# Mutations in a minibinder against an MBL fold metallo-hydrolase

The target was an MBL fold metallo-hydrolase from Bacteroidales, possibly a single domain of it.

Target sequence: MEISDESSLAINDTLIECFDVCSKNVVQTGFRMTFGCGEKLVCLGDESLTEDNLRKIQGCDTLICGAFCRYEDKDTYKPYEKHHHTVRDVAILAEKAKVKNLVLVHSEDDNLEKRQGLYKTEASKYYSGNVFIPVDGERLAF

Starting binder sequence: SHKHKYKRPLEIDSVKIKDDLLTIDITEISIDEDNIQQTYDITVEYNKKGKKIAIIINQKRVKLN

Co-folded model of the target and the binder:
């Protein structure tokens, strides 16, 4: 079953809403799940949380979005040249939006073994919620 | 300026309800300006009583010709 931008679907007590992420790099569809209890999960795909899409995630408890590298490593990876954003950029906005659980995807490949510690350390300077950097197949429970 | 943009809707691959657990599998595909296809498979598990959310994410990247 396909859902397009501005569409919604209800499955039991769970509402799924699709929206345009407003990516400057690729066109991507995000989604918001509102569960029967009222909790909300938002996925921006590999797009980062930015001022342009901040309103799309209002009220979410869990956010899945991109963070390509640490701000500390921006001169190595040059994320902004490809419209990517850093862990710091995302963390600042996630704190402003009071996101409880931040799940970061679309990261650089060079720091696989240390990525969780490095990203969590940078994020913790700006964001008080939980930060996760999952590997493929990892089951994250909150 | 961008080389190209590609839009693809989200696909809900399966919905499973067992006891109080709802499992929804979602796939999204995108192609970036370097012609790399990214596939995100997202599984969301939720207890209808609102106690837990579990997610599983699998990413696959393929360079297109």
């Amino acid at each position: 079953m396909e859902i397009s931008d501005e569409s919604s679907l209800a499955i039991n007590d769970t509402l799924i809403e699709c929206f345009d992420v407003c990516s400057k790099n690729v066109v991507q569809t995000g989604f918001r799940m509102t569960f029967g209890c009222g909790e909300k999960l938002v996925c921006l795909g590999d797009e980062s949380l930015t001022e342009d899409n901040l309103r799309k995630i209002q009220g979410c408890d869990t956010l899945i979005c991109g963070a390509f590298c640490r701000y500390e490593d921006k001169d190595t990876y040059k994320p902004y040249e490809k419209h990517h954003h850093t862990v710091r950029d995302v963390a600042i906005l996630a704190e402003k939006a009071k996101v409880k659980n931040l799940v970061l995807v679309h990261s650089e490949d060079d720091n696989l073994e240390k990525r969780q510690g490095l990203y969590k350390t940078e994020a913790s300077k700006y964001y008080s919620g939980n930060v996760f950097i999952p590997v493929d197949g990892e089951r994250l429970a909150f | 300026s961008h080389k190209h943009k590609y839009k693809r809707p989200l696909e809900i691959d399966s919905v499973k309800i067992k006891d109080d657990l709802l499992t929804i599998d979602i796939t999204e595909i995108s192609i970036d300006e370097d012609n790399i296809q990214q596939t995100y498979d997202i599984t969301v598990e939720y207890n209808k009583k609102g106690k837990k959310i579990a997610i599983i994410i699998n990413q696959k990247r393929v360079k297109l010709n």

All structures and effects on binding described here were predicted computationally rather than measured.

## Tyr6Met + Leu10Asn + Glu11His + Ile26Trp

In the starting binder, the first parent sequence, Tyr6 made no lasting contact and Glu11 lay near the like-charged target Glu2. Loop residue Leu10 packed against target Cys18, Thr29 and Phe31, the last shared with Ile26. The four mutations left predicted binding about the same and were not kept. The binder shifted, with Asn10 hydrogen bonding to target Gln28 and Thr29, and Trp26 reaching from Phe31 to Gly45. The large indole may have made up for the lost leucine packing.

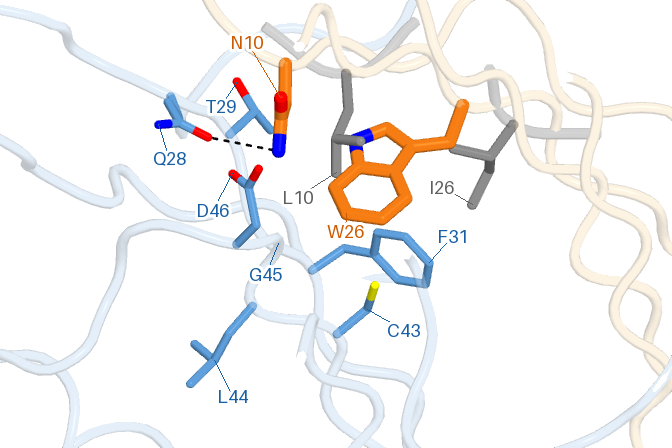
Leu10Asn and Ile26Trp near target Gln28, Thr29 and Phe31, with the old binder overlaid on the new pose (old side chains gray, new ones orange, target residues blue). In every panel, a dashed line is a polar contact in that particular model; only those that persist from model to model count as bonds in the text.

## Glu33Asp + Gly50Pro

Both positions lay in binder loops, Glu33 grazing target Asn25, Val26 and Lys82, and Gly50 grazing Cys37. The pair was strongly disfavored by the calculation and discarded. No reliable pose emerged, so contacts offered no explanation, though proline may have forbidden a backbone shape that glycine allowed.

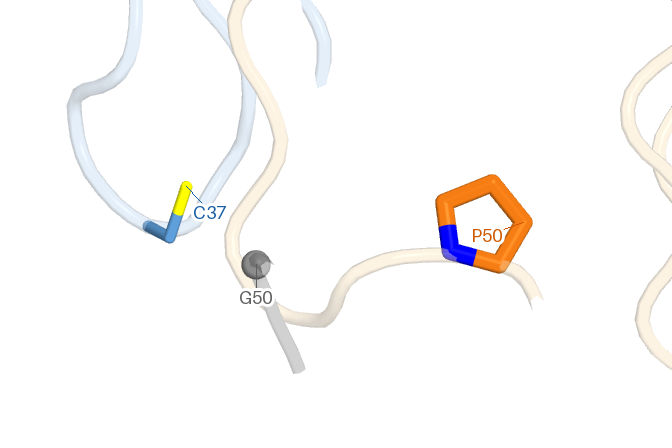
Gly50Pro near target Cys37, with the variant overlaid on the earlier pose.

## Tyr40Phe + Lys51Gln

Tyr40, in the binder's fourth strand, rested on target Asp46 and Val105, while Lys51 had no steady partner. The modelled interaction hardly changed, and the parent sequence stayed. Phe40 packed against target Cys43, Gly45 and Val105, and Gln51 met Cys37. The hydroxyl seemed dispensable in this background.

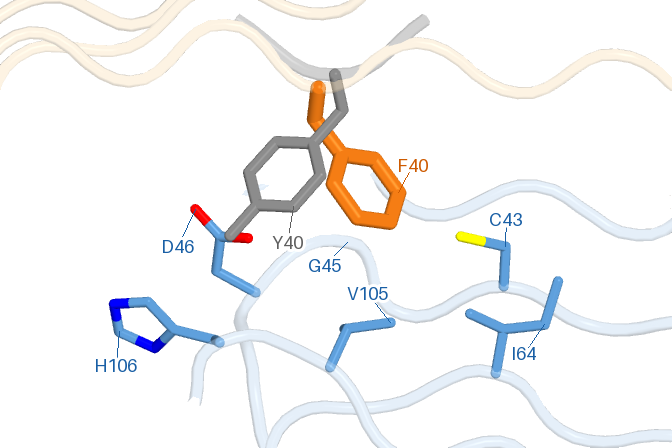
Tyr40Phe among target Cys43, Gly45, Asp46 and Val105.

## Ile24Ser + Lys49Val

Binder Ile24 packed against target Ile16, and loop residue Lys49 only brushed Cys37. The design was expected to bind about as well and was not retained. Ser24 scarcely reached the target and Val49 had no partner, but binder Ile12 now covered Ile16, perhaps compensating.

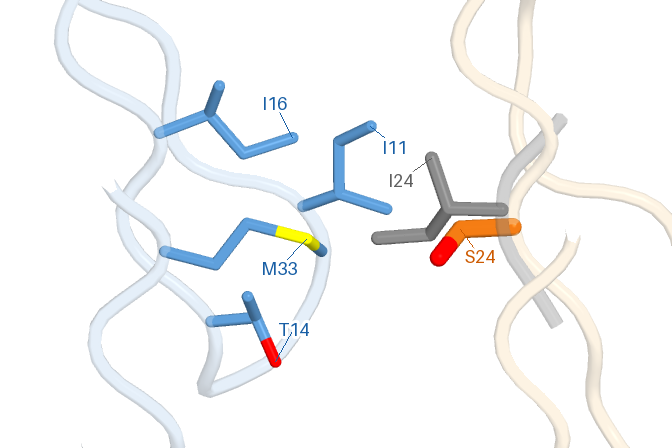
Ile24Ser near target Ile11, Ile16 and Met33.

## Ile26Leu + Ile55Arg

Binder Ile26 contacted target Phe31. Ile55, in the fifth strand, sat among target Ile64, Val103, Leu140 and Phe142 and formed a backbone hydrogen bond with Leu140. The mutations were predicted to destabilize the complex greatly and were rejected. Both new residues made only glancing contacts. A charged arginine in a hydrophobic pocket was the likelier cause, although Leu26 also lost Phe31.

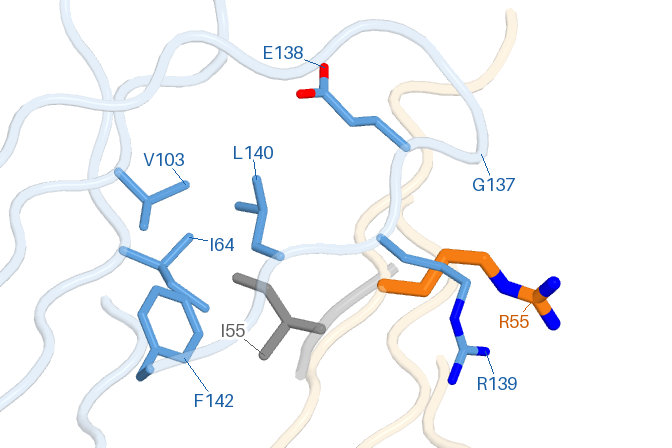
Ile55Arg near target Ile64, Val103, Leu140 and Phe142.

## Ile12Val + Gln38Ser

Ile12, in the binder's second strand, paired its backbone with target Met1 and packed on Ile3, while Gln38 hydrogen bonded to target His106. The calculation showed no real preference, leaving the parent sequence in place. Val12 preserved both contacts and added target Leu9. Ser38 lost the His106 bond, which apparently mattered little.

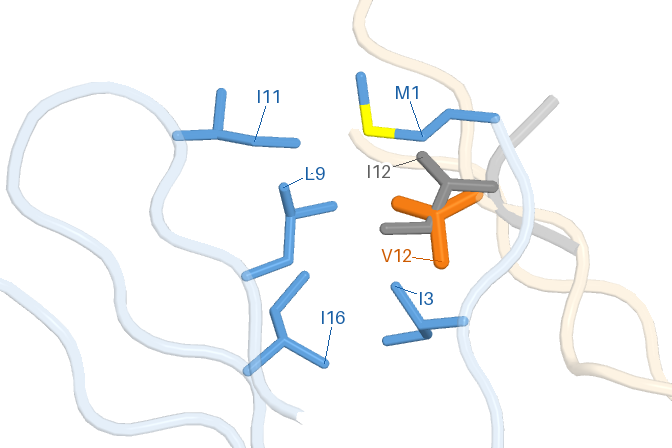
Ile12Val beside target Met1, Ile3 and Leu9.

## Gln38Thr + Val44Ile

These mutations lay in the fourth strand, where binder Gln38 bonded to target His106 and Val44 lay against Met33 and Phe35. Together they were predicted to boost binding, and the design became the parent sequence. Thr38 had no steady contact, and Ile44 kept the same partners. Its extra carbon may have filled the hydrophobic site better, or threonine may have suited the strand; the two were not separated.

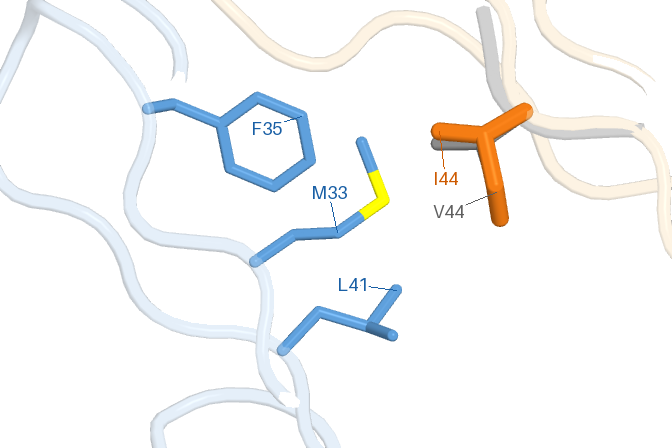
Val44Ile against target Met33, Phe35 and Leu41.

## Lys7Ser + Glu28Leu

Binder Lys7 now only skimmed target Val27, and Glu28, in the third strand, hydrogen bonded to target Gln28. The modelled interaction got stronger, and both mutations were carried forward. Ser7 had no regular partner, whereas Leu28 packed on target Thr29. A nonpolar side chain plausibly suited the edge of the hydrophobic surface better than a carboxylate, though Ser7 could have contributed.

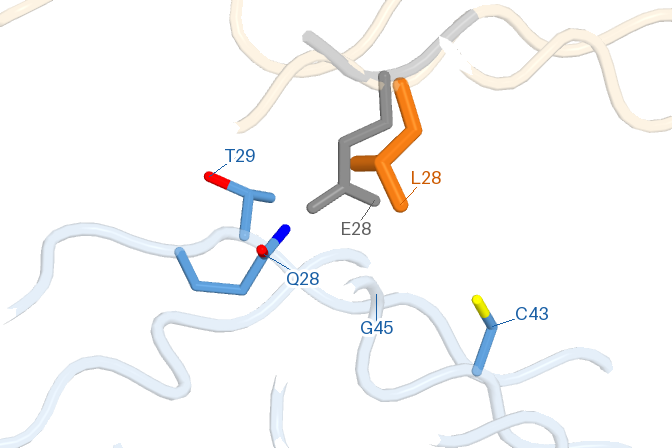
Glu28Leu near target Gln28 and Thr29.

## Lys52Ser + Ile55Phe

Binder Lys52 formed a salt bridge with target Glu39 and touched Phe35 and Phe142, while Ile55 contacted Leu41, Leu140 and Phe142. Predicted binding was essentially unchanged, and neither mutation was adopted. Ser52 gave up the salt bridge, but Phe55 also reached target Thr62, Ile64 and Val103. The pocket appeared to accept a larger hydrophobe, whose packing may have offset the loss.

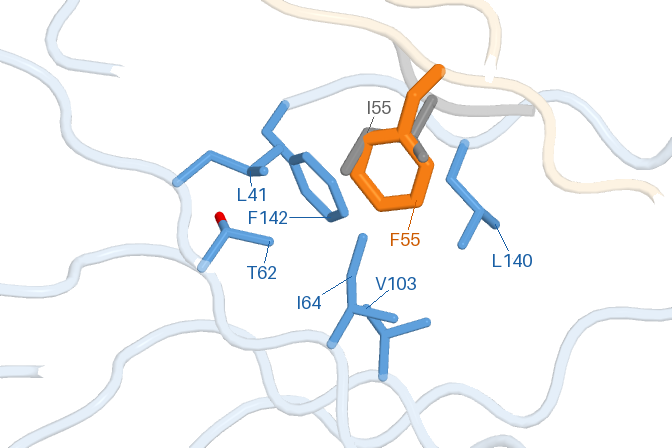
Ile55Phe among target Leu41, Ile64, Val103 and Phe142.

## Ile17Val + Ser30Thr

Binder Ile17 had no persistent contact, and Ser30 hydrogen bonded to target Gln28 and Asp46. The design was neither favored nor disfavored by the calculation and was set aside. Thr30 kept the Asp46 bond, suggesting that either small hydroxyl side chain could serve.

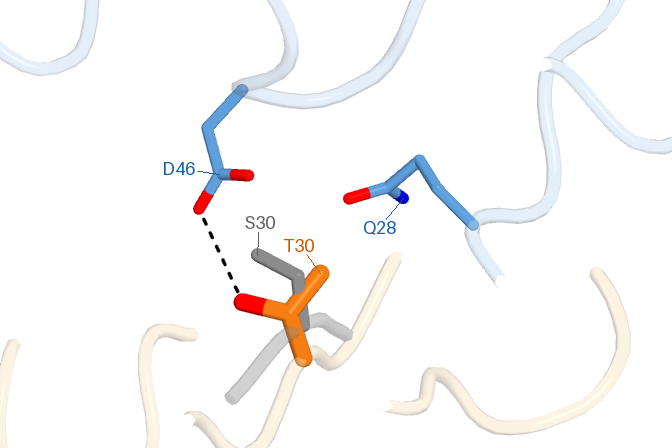
Ser30Thr beside target Gln28 and Asp46.

## Leu10Met + Ile24Leu

Binder Leu10 packed against target Cys18 and Phe31, and Ile24 against Ile16. The predicted stability of the complex barely moved, so the parent sequence stood. Met10 retained Phe31 and made a backbone bond to target Ile3, while Leu24 switched to Ile11. These hydrophobic exchanges seemed roughly equivalent.

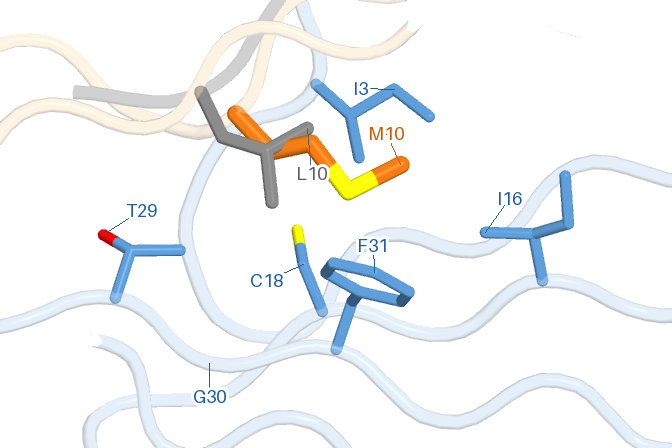
Leu10Met near target Ile3, Cys18 and Phe31.

## Ile26His + Leu28Phe + Lys49Arg + Lys51Met

Binder Ile26 and Leu28 rested on target Phe31 and Thr29 respectively, and both lysines lightly touched Cys37. The design was expected to be a much weaker binder and was dropped. His26 still met Phe31 and Phe28 spread onto Phe31, Cys43 and Gly45, but binder Leu10 lost Phe31. Arg49 and Met51 had no steady partners. A polar imidazole on the hydrophobic patch, or crowding by Phe28, might have been responsible.

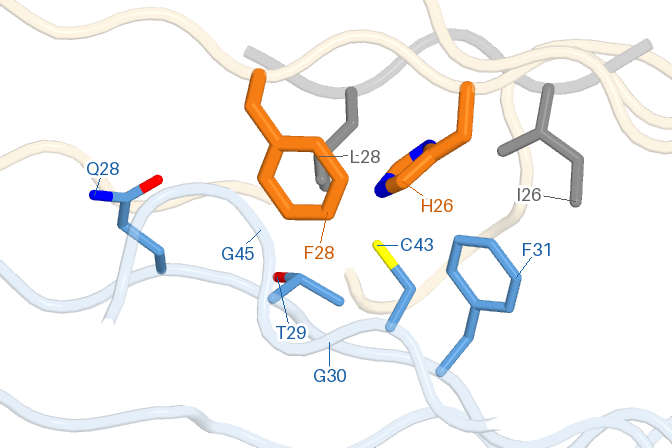
Leu28Phe and Ile26His near target Thr29, Phe31 and Cys43.

## Leu22Phe + Ile31Phe + Ile44Phe + Ile57Leu

Binder Leu22 touched target Asn12, Ile31 grazed Val26, Ile44 lay on Met33 and Phe35, and Ile57 packed on Ile64. The modelled interaction stayed comparable, and the mutations were not kept. Phe44 contacted target Phe31, Met33 and Leu41, while Leu57 moved to Val105 and preserved the backbone bond to Gly137. The added bulk seemingly redistributed the packing without improving it.

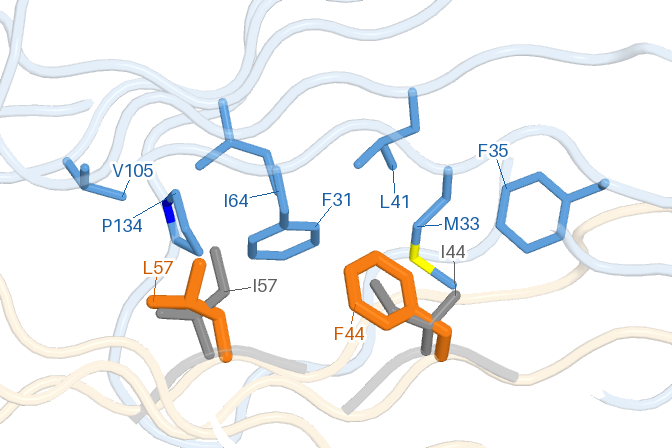
Ile57Leu and Ile44Phe near target Phe31, Met33, Leu41 and Val105.

## Lys5Phe + Asp34Phe

Binder Lys5 had no stable contact, and loop residue Asp34 formed a salt bridge with target Lys82. The pair had no clear predicted effect and was not carried forward. Neither phenylalanine engaged the target, which suggested that the salt bridge had contributed little.

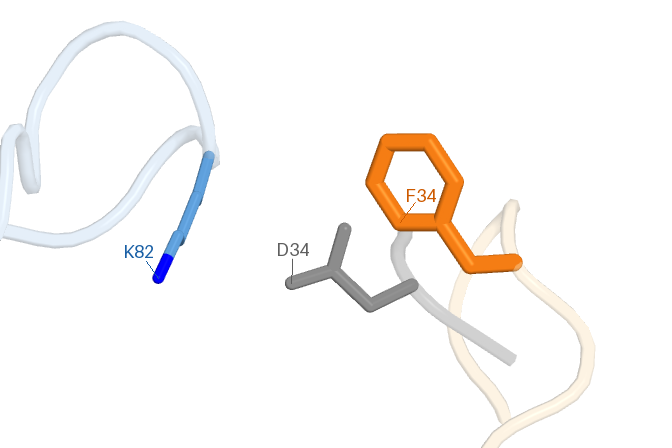
Asp34Phe near target Lys82.

## Ser30Thr + Asp32Glu + Lys48Phe + Asn58Tyr

Binder Ser30 bonded to target Gln28 and Asp46, Asp32 and Lys48 lacked steady partners, and Asn58 contacted Asp136 and Gly137. The combination was predicted to stabilize the complex and became the parent sequence. The longer Glu32 hydrogen bonded to target His84 and His106, despite approaching the like-charged Asp46. Phe48 packed on target Asn12, Tyr58 lay over Asp136 and Gly137, and the binder's N-terminus engaged Asn25 and Val27. Since Ser30Thr had made little difference alongside Ile17Val, the gain probably involved the other mutations.

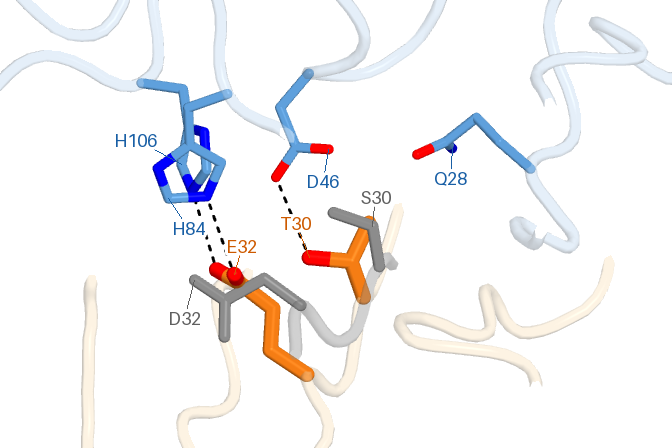
Ser30Thr and Asp32Glu near target Asp46, His84 and His106.

## Tyr40Phe + Gln59Leu

Binder Tyr40 now hydrogen bonded to target Asp46 as well as packing on Val105, and the backbone of Gln59 bonded to Asp136. The mutations were predicted to diminish binding and were rejected. Leu59 kept its bond, but Phe40 could not, and the binder's N-terminus lost target Asn25 and Val27. The hydroxyl, apparently dispensable earlier, may have mattered once it had a partner.

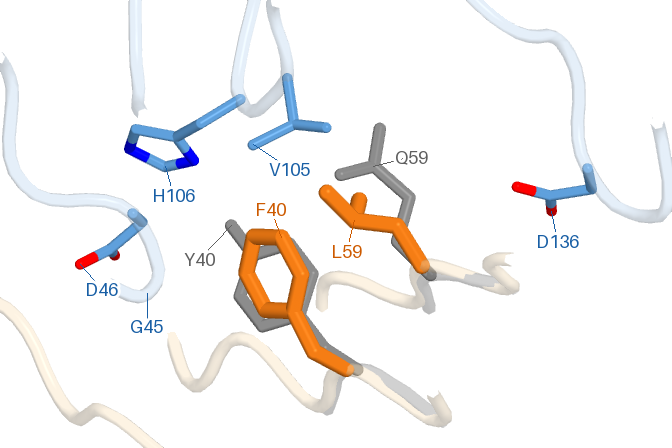
Tyr40Phe and Gln59Leu near target Asp46, Val105 and Asp136.

## Glu32Asp + Tyr46His

Binder Glu32 bonded to target His84 and His106, while Tyr46 packed on Phe35 and Cys37 and hydrogen bonded to the Cys37 backbone. The modelled interaction got weaker, so the parent sequence was retained. Asp32 lost both histidines, His46 kept only Phe35, and the N-terminal contacts were again lost. Both replacements were probably too short to reach the former partners.

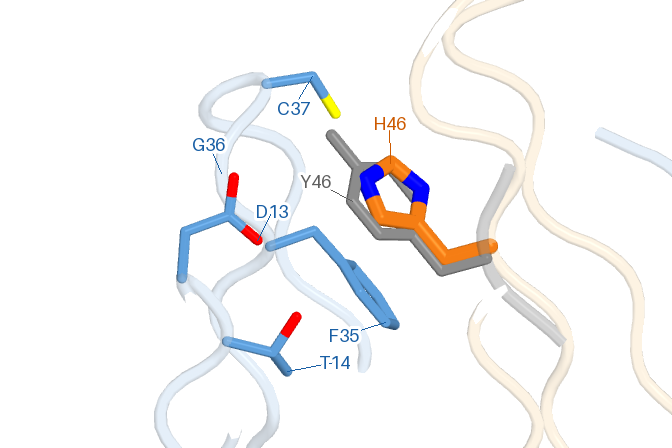
Tyr46His near target Phe35 and Cys37.

## Ile12Phe + Thr38Val + Tyr40Gln + Ile55Met

Binder Ile12 paired with target Met1, Thr38 skimmed Asp46 and His106, Tyr40 held Asp46 and Val105, and Ile55 filled the pocket by Phe142. This design was disfavored by the calculation and discarded. Phe12 gained target Ile3 and Ile16, and Met55 kept most of its packing, but Gln40 made only marginal contact and the N-terminal contacts lapsed. Losing the ring and its hydrogen bond at position 40 was a plausible cause, though not an isolated one.

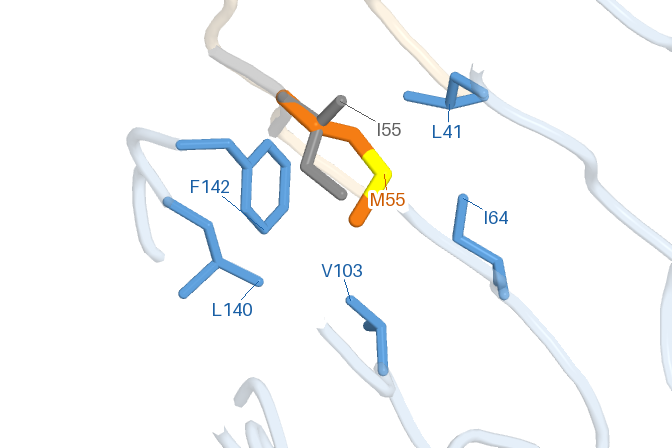
Ile55Met among target Ile64, Val103 and Phe142.

## Ile12Lys + Lys51Glu

Binder Ile12 made its backbone bond to target Met1, and Lys51 rested against Cys37. The mutations were predicted to diminish binding sharply and were not adopted. Glu51 still touched Cys37, but Lys12 lost steady contact and the binder's N-terminus rearranged. A charge probably suited this hydrophobic edge poorly, since valine and phenylalanine had both preserved the backbone pairing. The charge reversal at position 51 may also have contributed.

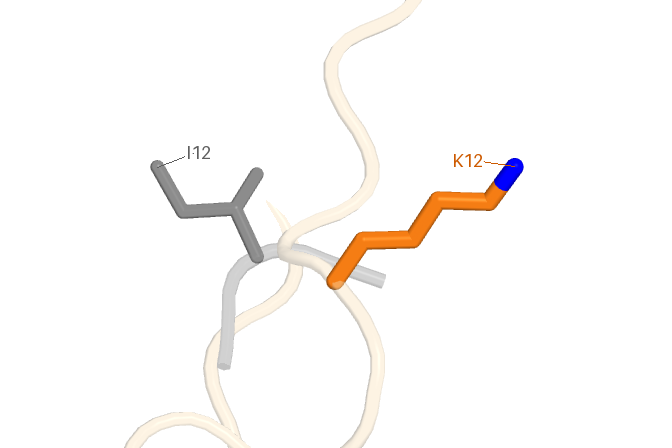
Ile12Lys, with the old binder overlaid on the new pose and no target residue near enough to draw.

## The final design and the target's preferences

The best design carried Lys7Ser + Glu28Leu + Ser30Thr + Asp32Glu + Gln38Thr + Val44Ile + Lys48Phe + Asn58Tyr. It was expected to be a much stronger binder than the starting sequence, and its interface was modelled with confidence.

Final binder sequence: SHKHKYSRPLEIDSVKIKDDLLTIDITLITIEEDNIQTTYDITIEYNFKGKKIAIIIYQKRVKLN

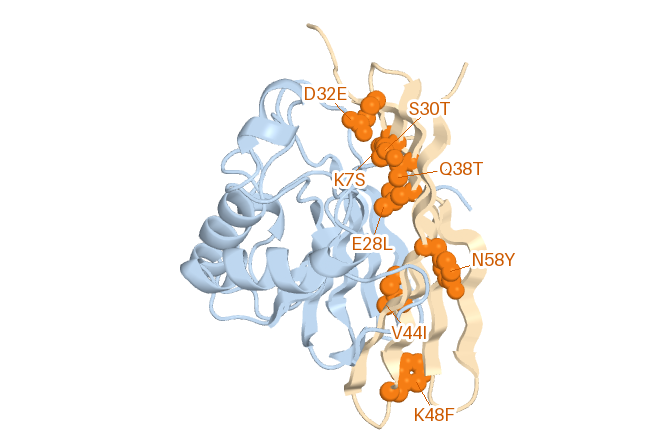
The final complex, with the target pale blue, the binder pale orange and the side chains that differ from the start as orange spheres.

The predictions favored a hydrophobic binder face bordered by backbone hydrogen bonds, with binder residues 10 and 12 pairing with the target's N-terminus and residues 53, 55 and 57 with its C-terminal segment. Nonpolar side chains at binder positions 26, 42 and 44 covered target Phe31, Met33 and Phe35, and isoleucine or phenylalanine at 55 suited the pocket formed by Ile64, Val103, Leu140 and Phe142. Position 12 appeared to need a hydrophobe such as isoleucine or valine.

Around this core, the calculations favored polar groups that could reach specific target partners: a small hydroxyl residue at binder position 30 and tyrosine at 40 for Asp46, glutamate at 32 for His84 and His106, and tyrosine at 46 for the Cys37 backbone. Salt bridges from binder positions 34 and 52 seemed expendable. The most strongly disfavored designs contained a positive charge at 12 or 55, histidine at 26 beside phenylalanine at 28, or proline at 50. These are the substitutions the predictions suggest avoiding, although each was tested only alongside other mutations.